Reading the interface of a minibinder for an ArsR family regulator

The surface that this binder covers combines helix, strand and loop, with aromatic side chains beside a mixture of charged and polar ones. It belongs to an ArsR family transcriptional regulator from Nitrospirota, and the 63-residue minibinder meets it with its second and third helices.

Target sequence: MEEHDAEFRRSILDYLVHHPGAKDTQEGVLNWWITAPCLDEGAERLAIEALDKLVAQGWVLKRDTSNQPIYSLNHAHLKEIRTFLTQDGNETRTS

Starting binder: MKLTAEELKKLIVELAKTGELNYSQLTAMRKIFREEGVYDDEEIQEIFEAAIEVIDELEEAAQ

Modelled complex:
């Protein structure tokens, strides 16, 4: 459960680091930024929660529009995001 | 008959500029193109991220 949330957060951040100008709807994030498919409602809900956590953390910007929110990278935190991706991966590596 | 990814991008972006294209249509179009398999995921995202930028700019201007 928590491992899936961390995987979703990492996938979103990894996409944005490689595509820093990207912006998309929630559906776009779930289907195109996350590498693991969100095939059922449980996984989809967890992926939405992961996205919302990144917004609350200030690393992803959520901008309300007339119909759907648009998500994008908060460029002010790009250095912190890159550090997180490197350190998070290193926490489990022994070599 | 087949469009290059660049030709398709221009057409989709021009459609977005008319203001008649919305995010739900982009979602449906991306699914169709992914299923067709003519373009890879990177090509599809390059096209549709450009269209999303246009739609987003139009919606900002309308607010």
């Amino acid at each position: 459960m928590e491992e899936h949330d961390a995987e979703f957060r990492r996938s979103i951040l990894d996409y944005l680091v490689h595509h820093p100008g990207a912006k998309d709807t929630q559906e776009g994030v779930l289907n195109w930024w996350i590498t693991a498919p969100c095939l059922d409602e449980g996984a989809e809900r967890l992926a939405i929660e992961a996205l919302d956590k990144l917004v609350a953390q200030g690393w992803v910007l959520k901008r309300d529009t007339s119909n759907q929110p648009i998500y994008s990278l908060n460029h002010a935190h790009l250095k912190e995001i890159r550090t997180f991706l490197t350190q998070d991966g290193n926490e489990t590596r022994t070599s | 008959m087949k469009l290059t990814a660049e030709e398709l991008k221009k057409l989709i972006v021009e459609l977005a500029k008319t203001g008649e294209l919305n995010y739900s249509q982009l979602t449906a179009m991306r699914k169709i193109f992914r299923e067709e398999g003519v373009y890879d995921d990177e090509e599809i995202q390059e096209i549709f991220e450009a269209a999303i930028e246009v739609i987003d700019e139009l919606e900002e201007a309308a607010q």

All structures and binding effects here are computed, and experiments would be needed to confirm them. Each mutant is made from, and compared with, the incumbent, meaning the best design so far. Target residues are always marked as such, and all others belong to the binder.

Problem: What follows from S24E in helix 2, with E42Q and D56G in helix 3?

Solution: Predicted affinity decreases. D56 forms salt bridges with target K23 and R63, and glycine keeps neither. Positions 24 and 42 only graze the target to begin with, so the lost carboxylate is the likeliest cause, perhaps along with glycine's tendency to loosen helices.

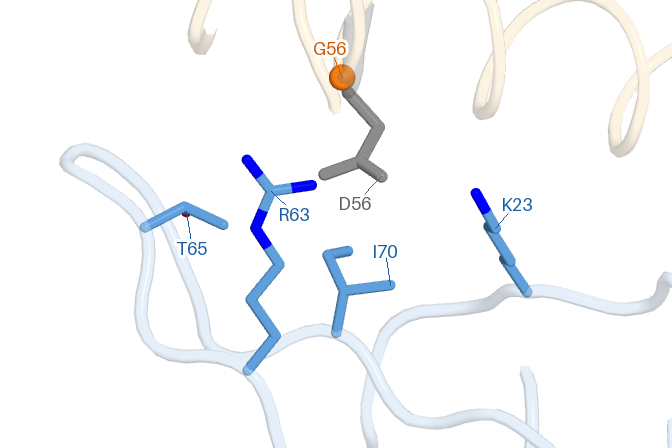
D56G near target K23 and R63, with the old side chain gray, the new residue orange and target residues blue. These views use one predicted model apiece and draw its polar contacts as dashes; the description keeps to bonds found in a majority of the models.

Problem: How do Q45F and E53Q, both in helix 3, fare?

Solution: The mutant scores far below the incumbent. F45 rests against target Y15 and W32, but the hydrogen bonds from Q45 and E49 to that tyrosine vanish. Q53 trades a salt bridge with target K23 for a hydrogen bond to the backbone of target G21. Either substitution could be responsible.

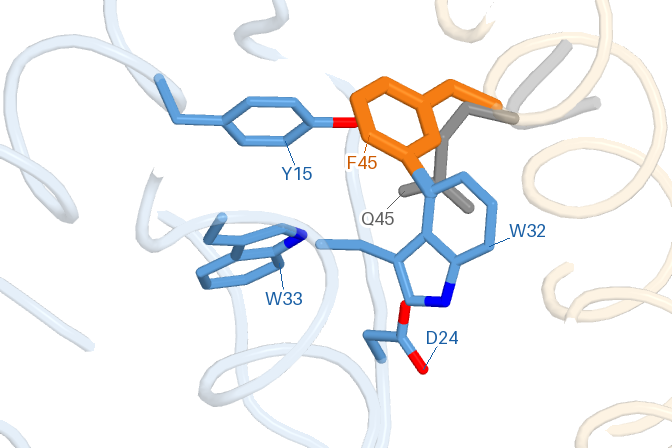
Q45F beside target Y15 and W32.

Problem: What happens when R34Y in helix 2 joins E42V and I44W in helix 3?

Solution: Binding is predicted to be much weaker. In the incumbent, R34 hydrogen-bonds to the backbone of target N31, and both R34 and I44 lie against target W32. Bulky rings may crowd that site, but the mutant cannot be placed reliably, so its contacts are unknown.

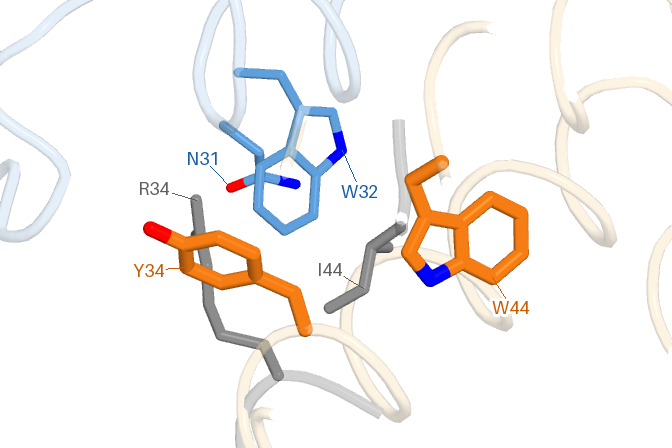
R34Y and I44W with target N31 and W32.

Problem: And if R34Y comes with T27R in helix 2 and Q45V in helix 3?

Solution: Predicted affinity again drops steeply, and no dependable binding position emerges. The substitutions replace T27, which touches target E27, and the side chains that hydrogen-bond to target N31 and Y15. Their separate costs cannot be told apart.

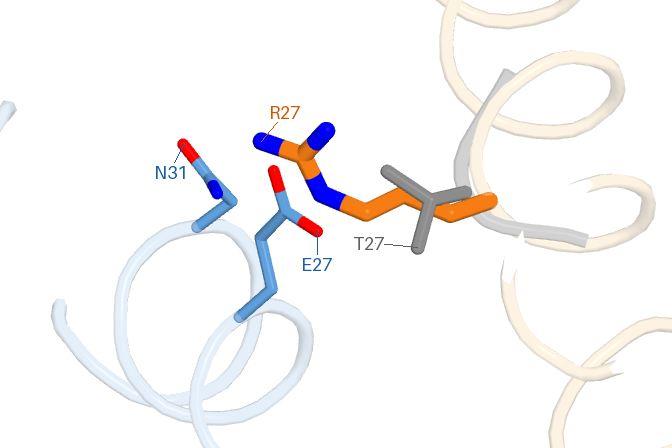
T27R near target E27 and N31, with the mutant overlaid on the incumbent's pose.

Problem: What do E53D and E60K do in helix 3?

Solution: This mutant is predicted to bind more tightly and becomes the incumbent. The shorter D53 preserves the salt bridge to target K23. E60 only brushes target R63, whereas K60 brings positive charge near target K23 and R63. That would ordinarily repel, so the contacts do not explain the gain.

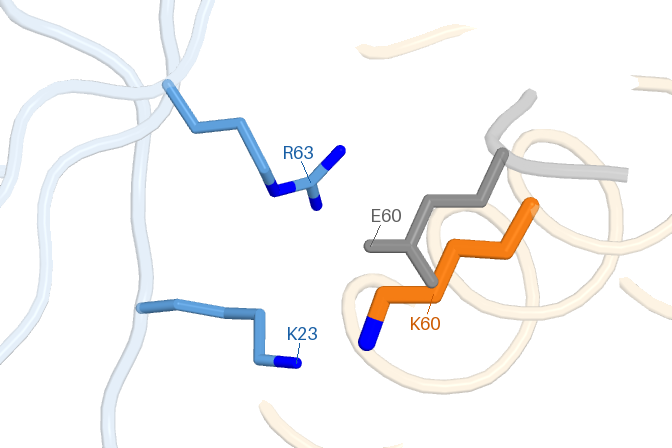
E60K beside target K23 and R63.

Problem: How does R30K in helix 2 combine with E49R and E59H in helix 3?

Solution: The combination scores far below the incumbent. K30 retains arginine's salt bridge to target D24 and its contact with target W32. However, R49 loses the hydrogen bond to target Y15, H59 loses those to target S66, and Y23 shifts away from target T25 and Q68. The lost polar contacts plausibly contribute.

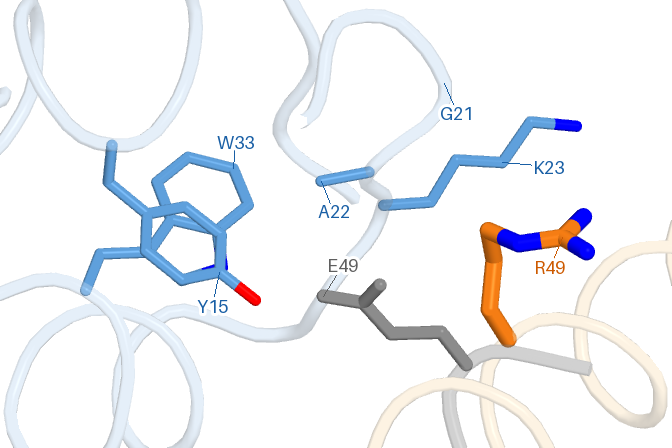
E49R among target Y15, G21, A22 and K23.

Problem: What about small hydroxyl side chains at two of those sites, R30S and E59T?

Solution: Predicted affinity decreases greatly, and the modelled complex is too uncertain to interpret. Serine cannot reproduce the salt bridge from R30 to target D24, and threonine may fall short of target S66, the hydrogen-bonding partner of E59.

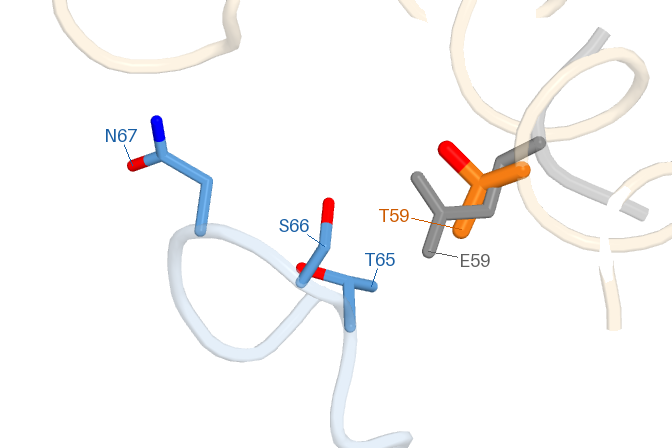
E59T beside target T65, S66 and N67.

Problem: What is the effect of R30K with R34E, a turn apart on helix 2?

Solution: The mutant is predicted to bind far more weakly, with no trustworthy placement. Both original arginines lean on target W32. A glutamate side chain also cannot donate a hydrogen bond to the backbone of target N31, a possible cause that does not clear R30K.

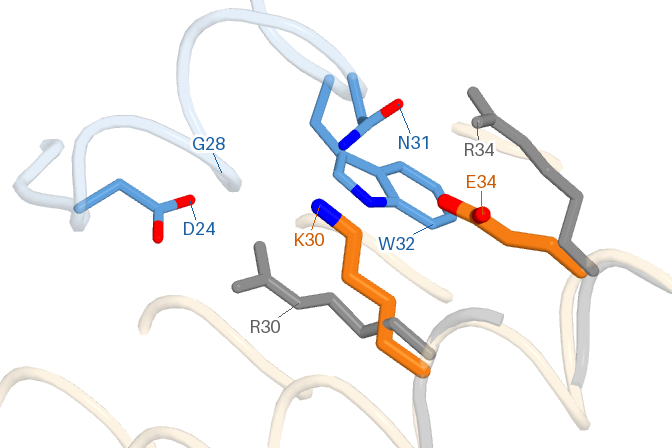
R30K and R34E near target D24, N31 and W32, overlaid on the incumbent's pose.

Problem: Where do T27Q in helix 2 and E59D in helix 3 leave the design?

Solution: Predicted affinity increases, and both substitutions carry forward. Q27 still touches target E27 and adds hydrogen bonds to target D24 and T25, while D59 maintains the bonding to target S66. Glutamine's longer reach is the more visible explanation, although neither substitution is tested alone.

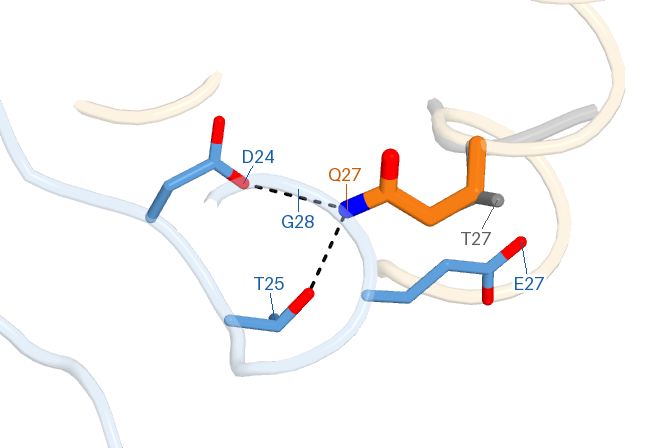
T27Q with target D24, T25 and E27.

Problem: How does the helix 3 pair D53W and K60Q compare?

Solution: It scores below the incumbent. W53 lies against target G21 and K23 and hydrogen-bonds to that glycine's backbone, but gives up the salt bridge. Q60 touches target R63 without the like charge. These apparent benefits may be worth less than the lost ion pair.

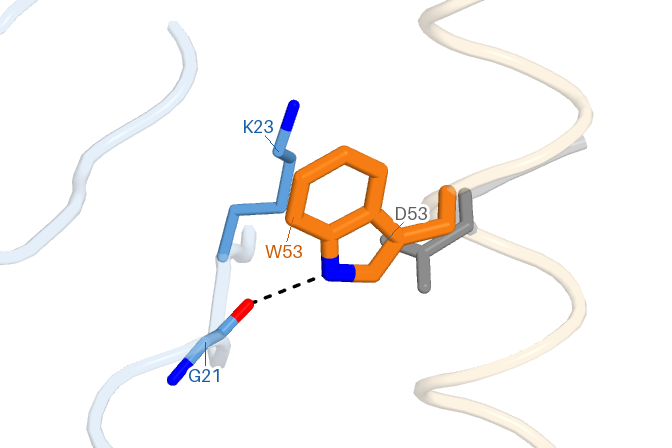
D53W beside target G21 and K23.

Problem: What comes of Q25E in helix 2 and E49Q in helix 3?

Solution: Predicted affinity is about the same, and the incumbent stays. Position 25 makes no lasting target contact in either form. Q49 remains against target A22 and exchanges a hydrogen bond to target Y15 for one to the backbone of target K23, apparently an even trade.

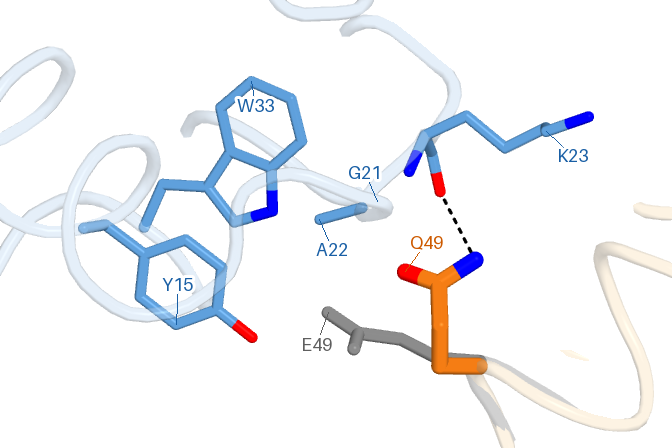
E49Q near target Y15, A22 and K23.

Problem: What if helix 3 takes two glutamines, I52Q and D59Q?

Solution: Much weaker binding is predicted. Q52 hydrogen-bonds to the backbone of target K23 but loses isoleucine's packing against target K23 and D24. Q59 lets go of target S66. Both losses could matter, and the easing of like-charge contacts around K60 evidently does not compensate.

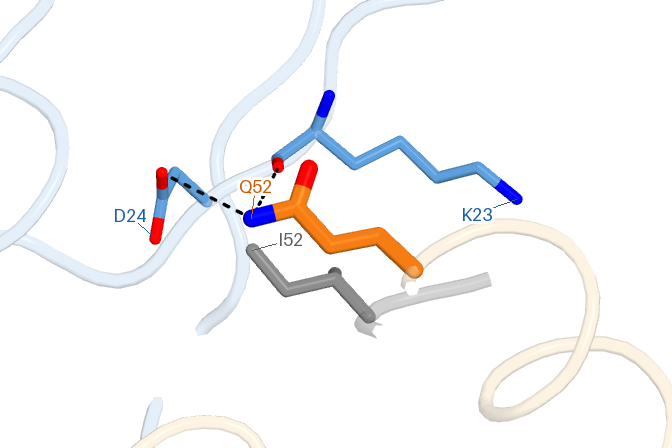
I52Q beside target K23 and D24.

Problem: How does E49Q fare with D53E, one turn along helix 3?

Solution: The mutant scores roughly level with the incumbent and is not kept. Q49 again switches its hydrogen bond from target Y15 to the backbone of target K23, and E53 retains the salt bridge to that lysine. Either acid seems acceptable at position 53.

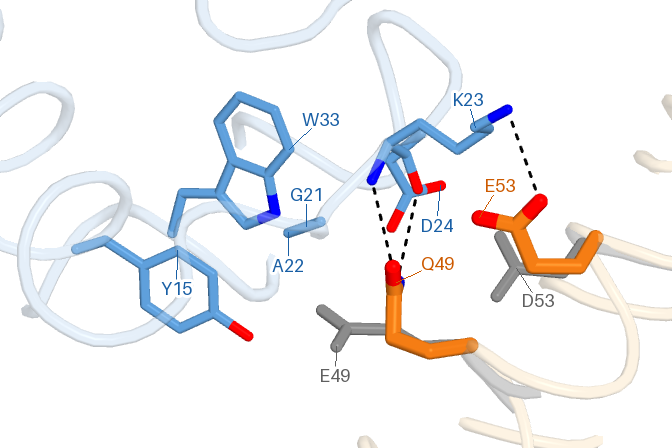
E49Q and D53E with target Y15, A22 and K23.

Problem: What results from D41W and Q45V, early in helix 3?

Solution: Predicted affinity decreases sharply. Both positions still touch target W32, and S24 gains a hydrogen bond to target Q68, but valine cannot replace the bond from Q45 to target Y15. That loss, or the bulk of W41, may account for the drop.

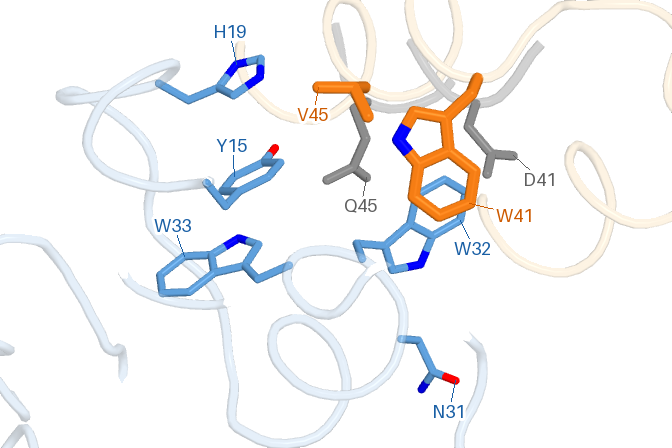
D41W and Q45V near target Y15 and W32.

Problem: What happens with R34L in helix 2 and D59Q in helix 3?

Solution: The pair scores far below the incumbent. Hydrogen bonds to target N31 and S66 disappear. L34 still meets target W32, now joined by Q27 and K31, but D41 and I44 leave it, and I52 leaves target D24. The new contacts seem a poor replacement for the old arrangement.

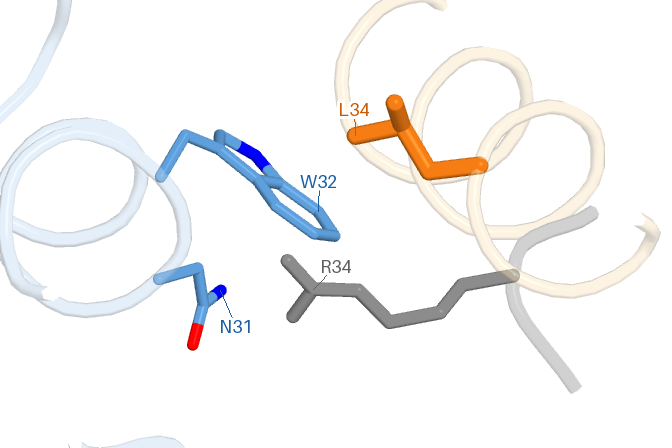
R34L beside target N31 and W32.

Problem: How does helix 3 respond to I44Y with D53E?

Solution: The mutant is predicted to bind much more weakly. Y44 loses isoleucine's contact with target W32, and D41 and Q45 lose theirs too, despite gains elsewhere by S24 and D59. Since E53 keeps its salt bridge and is tolerated alongside E49Q, the larger ring at 44 is the likely cause.

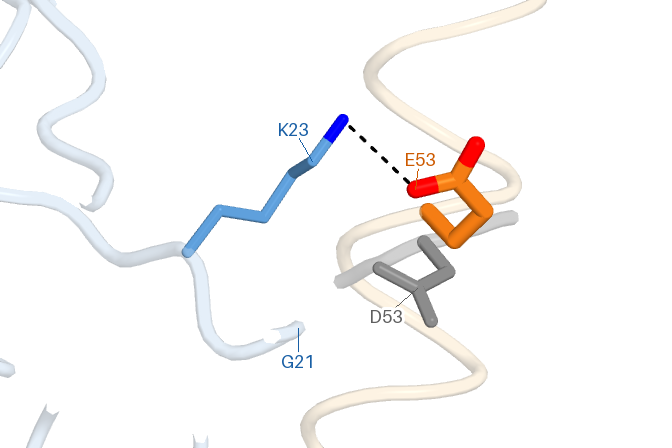
D53E near target G21 and K23.

Problem: What do D41T, E49L and I52Y along helix 3 produce?

Solution: Predicted affinity falls a long way. T41 stays against target W32, while L49 touches target A22 and K23 without any hydrogen bond. Y52 gains a hydrogen bond to target D24 but no longer packs against target K23. A poorer fit to this target loop is one possible reading.

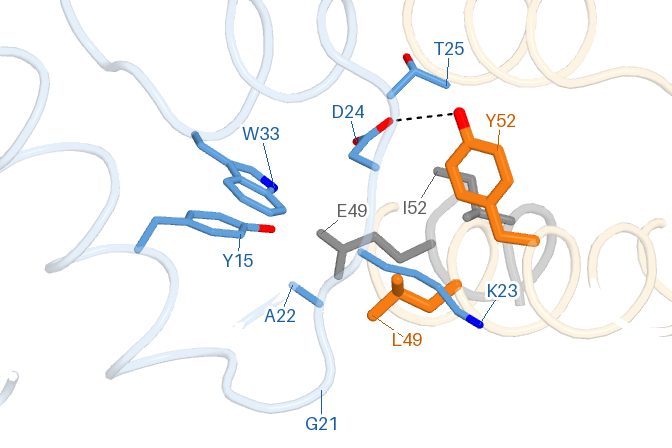
E49L and I52Y with target A22, K23 and D24.

Problem: What follows from Y23L and K31R in helix 2, with E49Q in helix 3?

Solution: The mutant scores above the incumbent and replaces it. L23 keeps tyrosine's contacts with target T25 and I70 and adds target N67 and Q68. S24 gains a hydrogen bond to target Q68, and D56 adds contacts with target R63 and I70. R31 has no steady partner, and Q49 repeats a bond exchange that looks neutral in other mutants. Leucine may therefore seat the binder better, though its effect is not isolated.

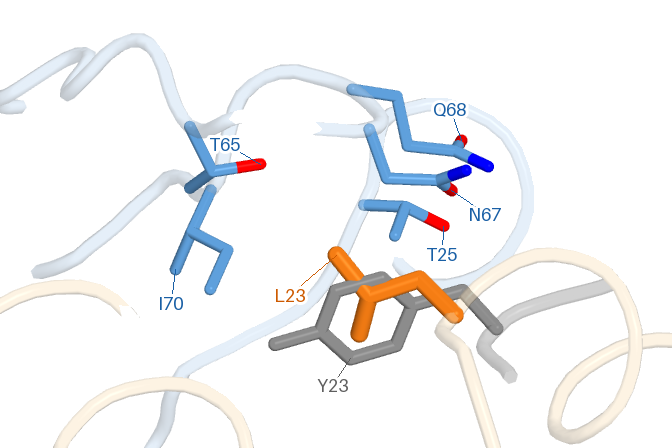
Y23L among target T25, N67, Q68 and I70.

This last incumbent is the best design overall and is predicted to bind far more tightly than the start. It carries Y23L, T27Q, K31R, E49Q, E53D, E59D and E60K.

Final binder: MKLTAEELKKLIVELAKTGELNLSQLQAMRRIFREEGVYDDEEIQEIFQAAIDVIDELDKAAQ

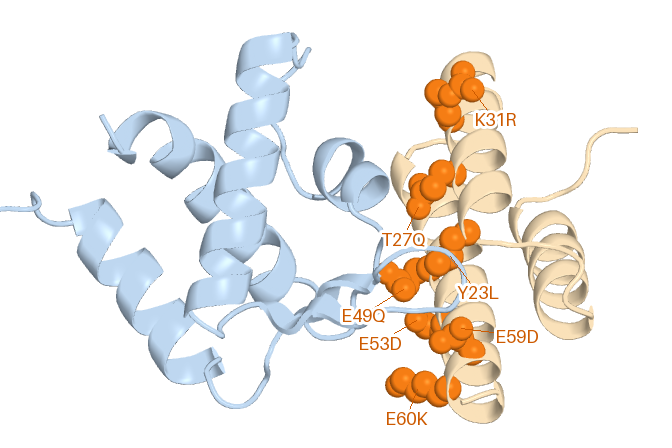
The final complex, with the target pale blue, the binder pale orange and side chains that differ from the start as orange spheres.

Around target W32, the predictions favor R30, R34, D41, I44 and Q45: a compact aliphatic side chain at 44, with polar neighbors that both pack and bond. R30 pairs with target D24, R34 reaches the backbone of target N31, and Q45 bonds to target Y15. Along the target loop from A22 to T25, they favor glutamine at 27, isoleucine at 52, glutamate or glutamine at 49, and either acid at 53.

Toward the target's strands, the preferred residues are aspartate at 56 for target K23 and R63, an acid at 59 for target S66, and leucine at 23 against target I70. K60 is accommodated despite its charge. Because the substitutions come in groups, these individual preferences remain inferences. The predictions argue against adding aromatic bulk around target W32, removing the acids at 53, 56 and 59, or trading the hydrogen bonds of R34 and Q45 for hydrophobic contact alone.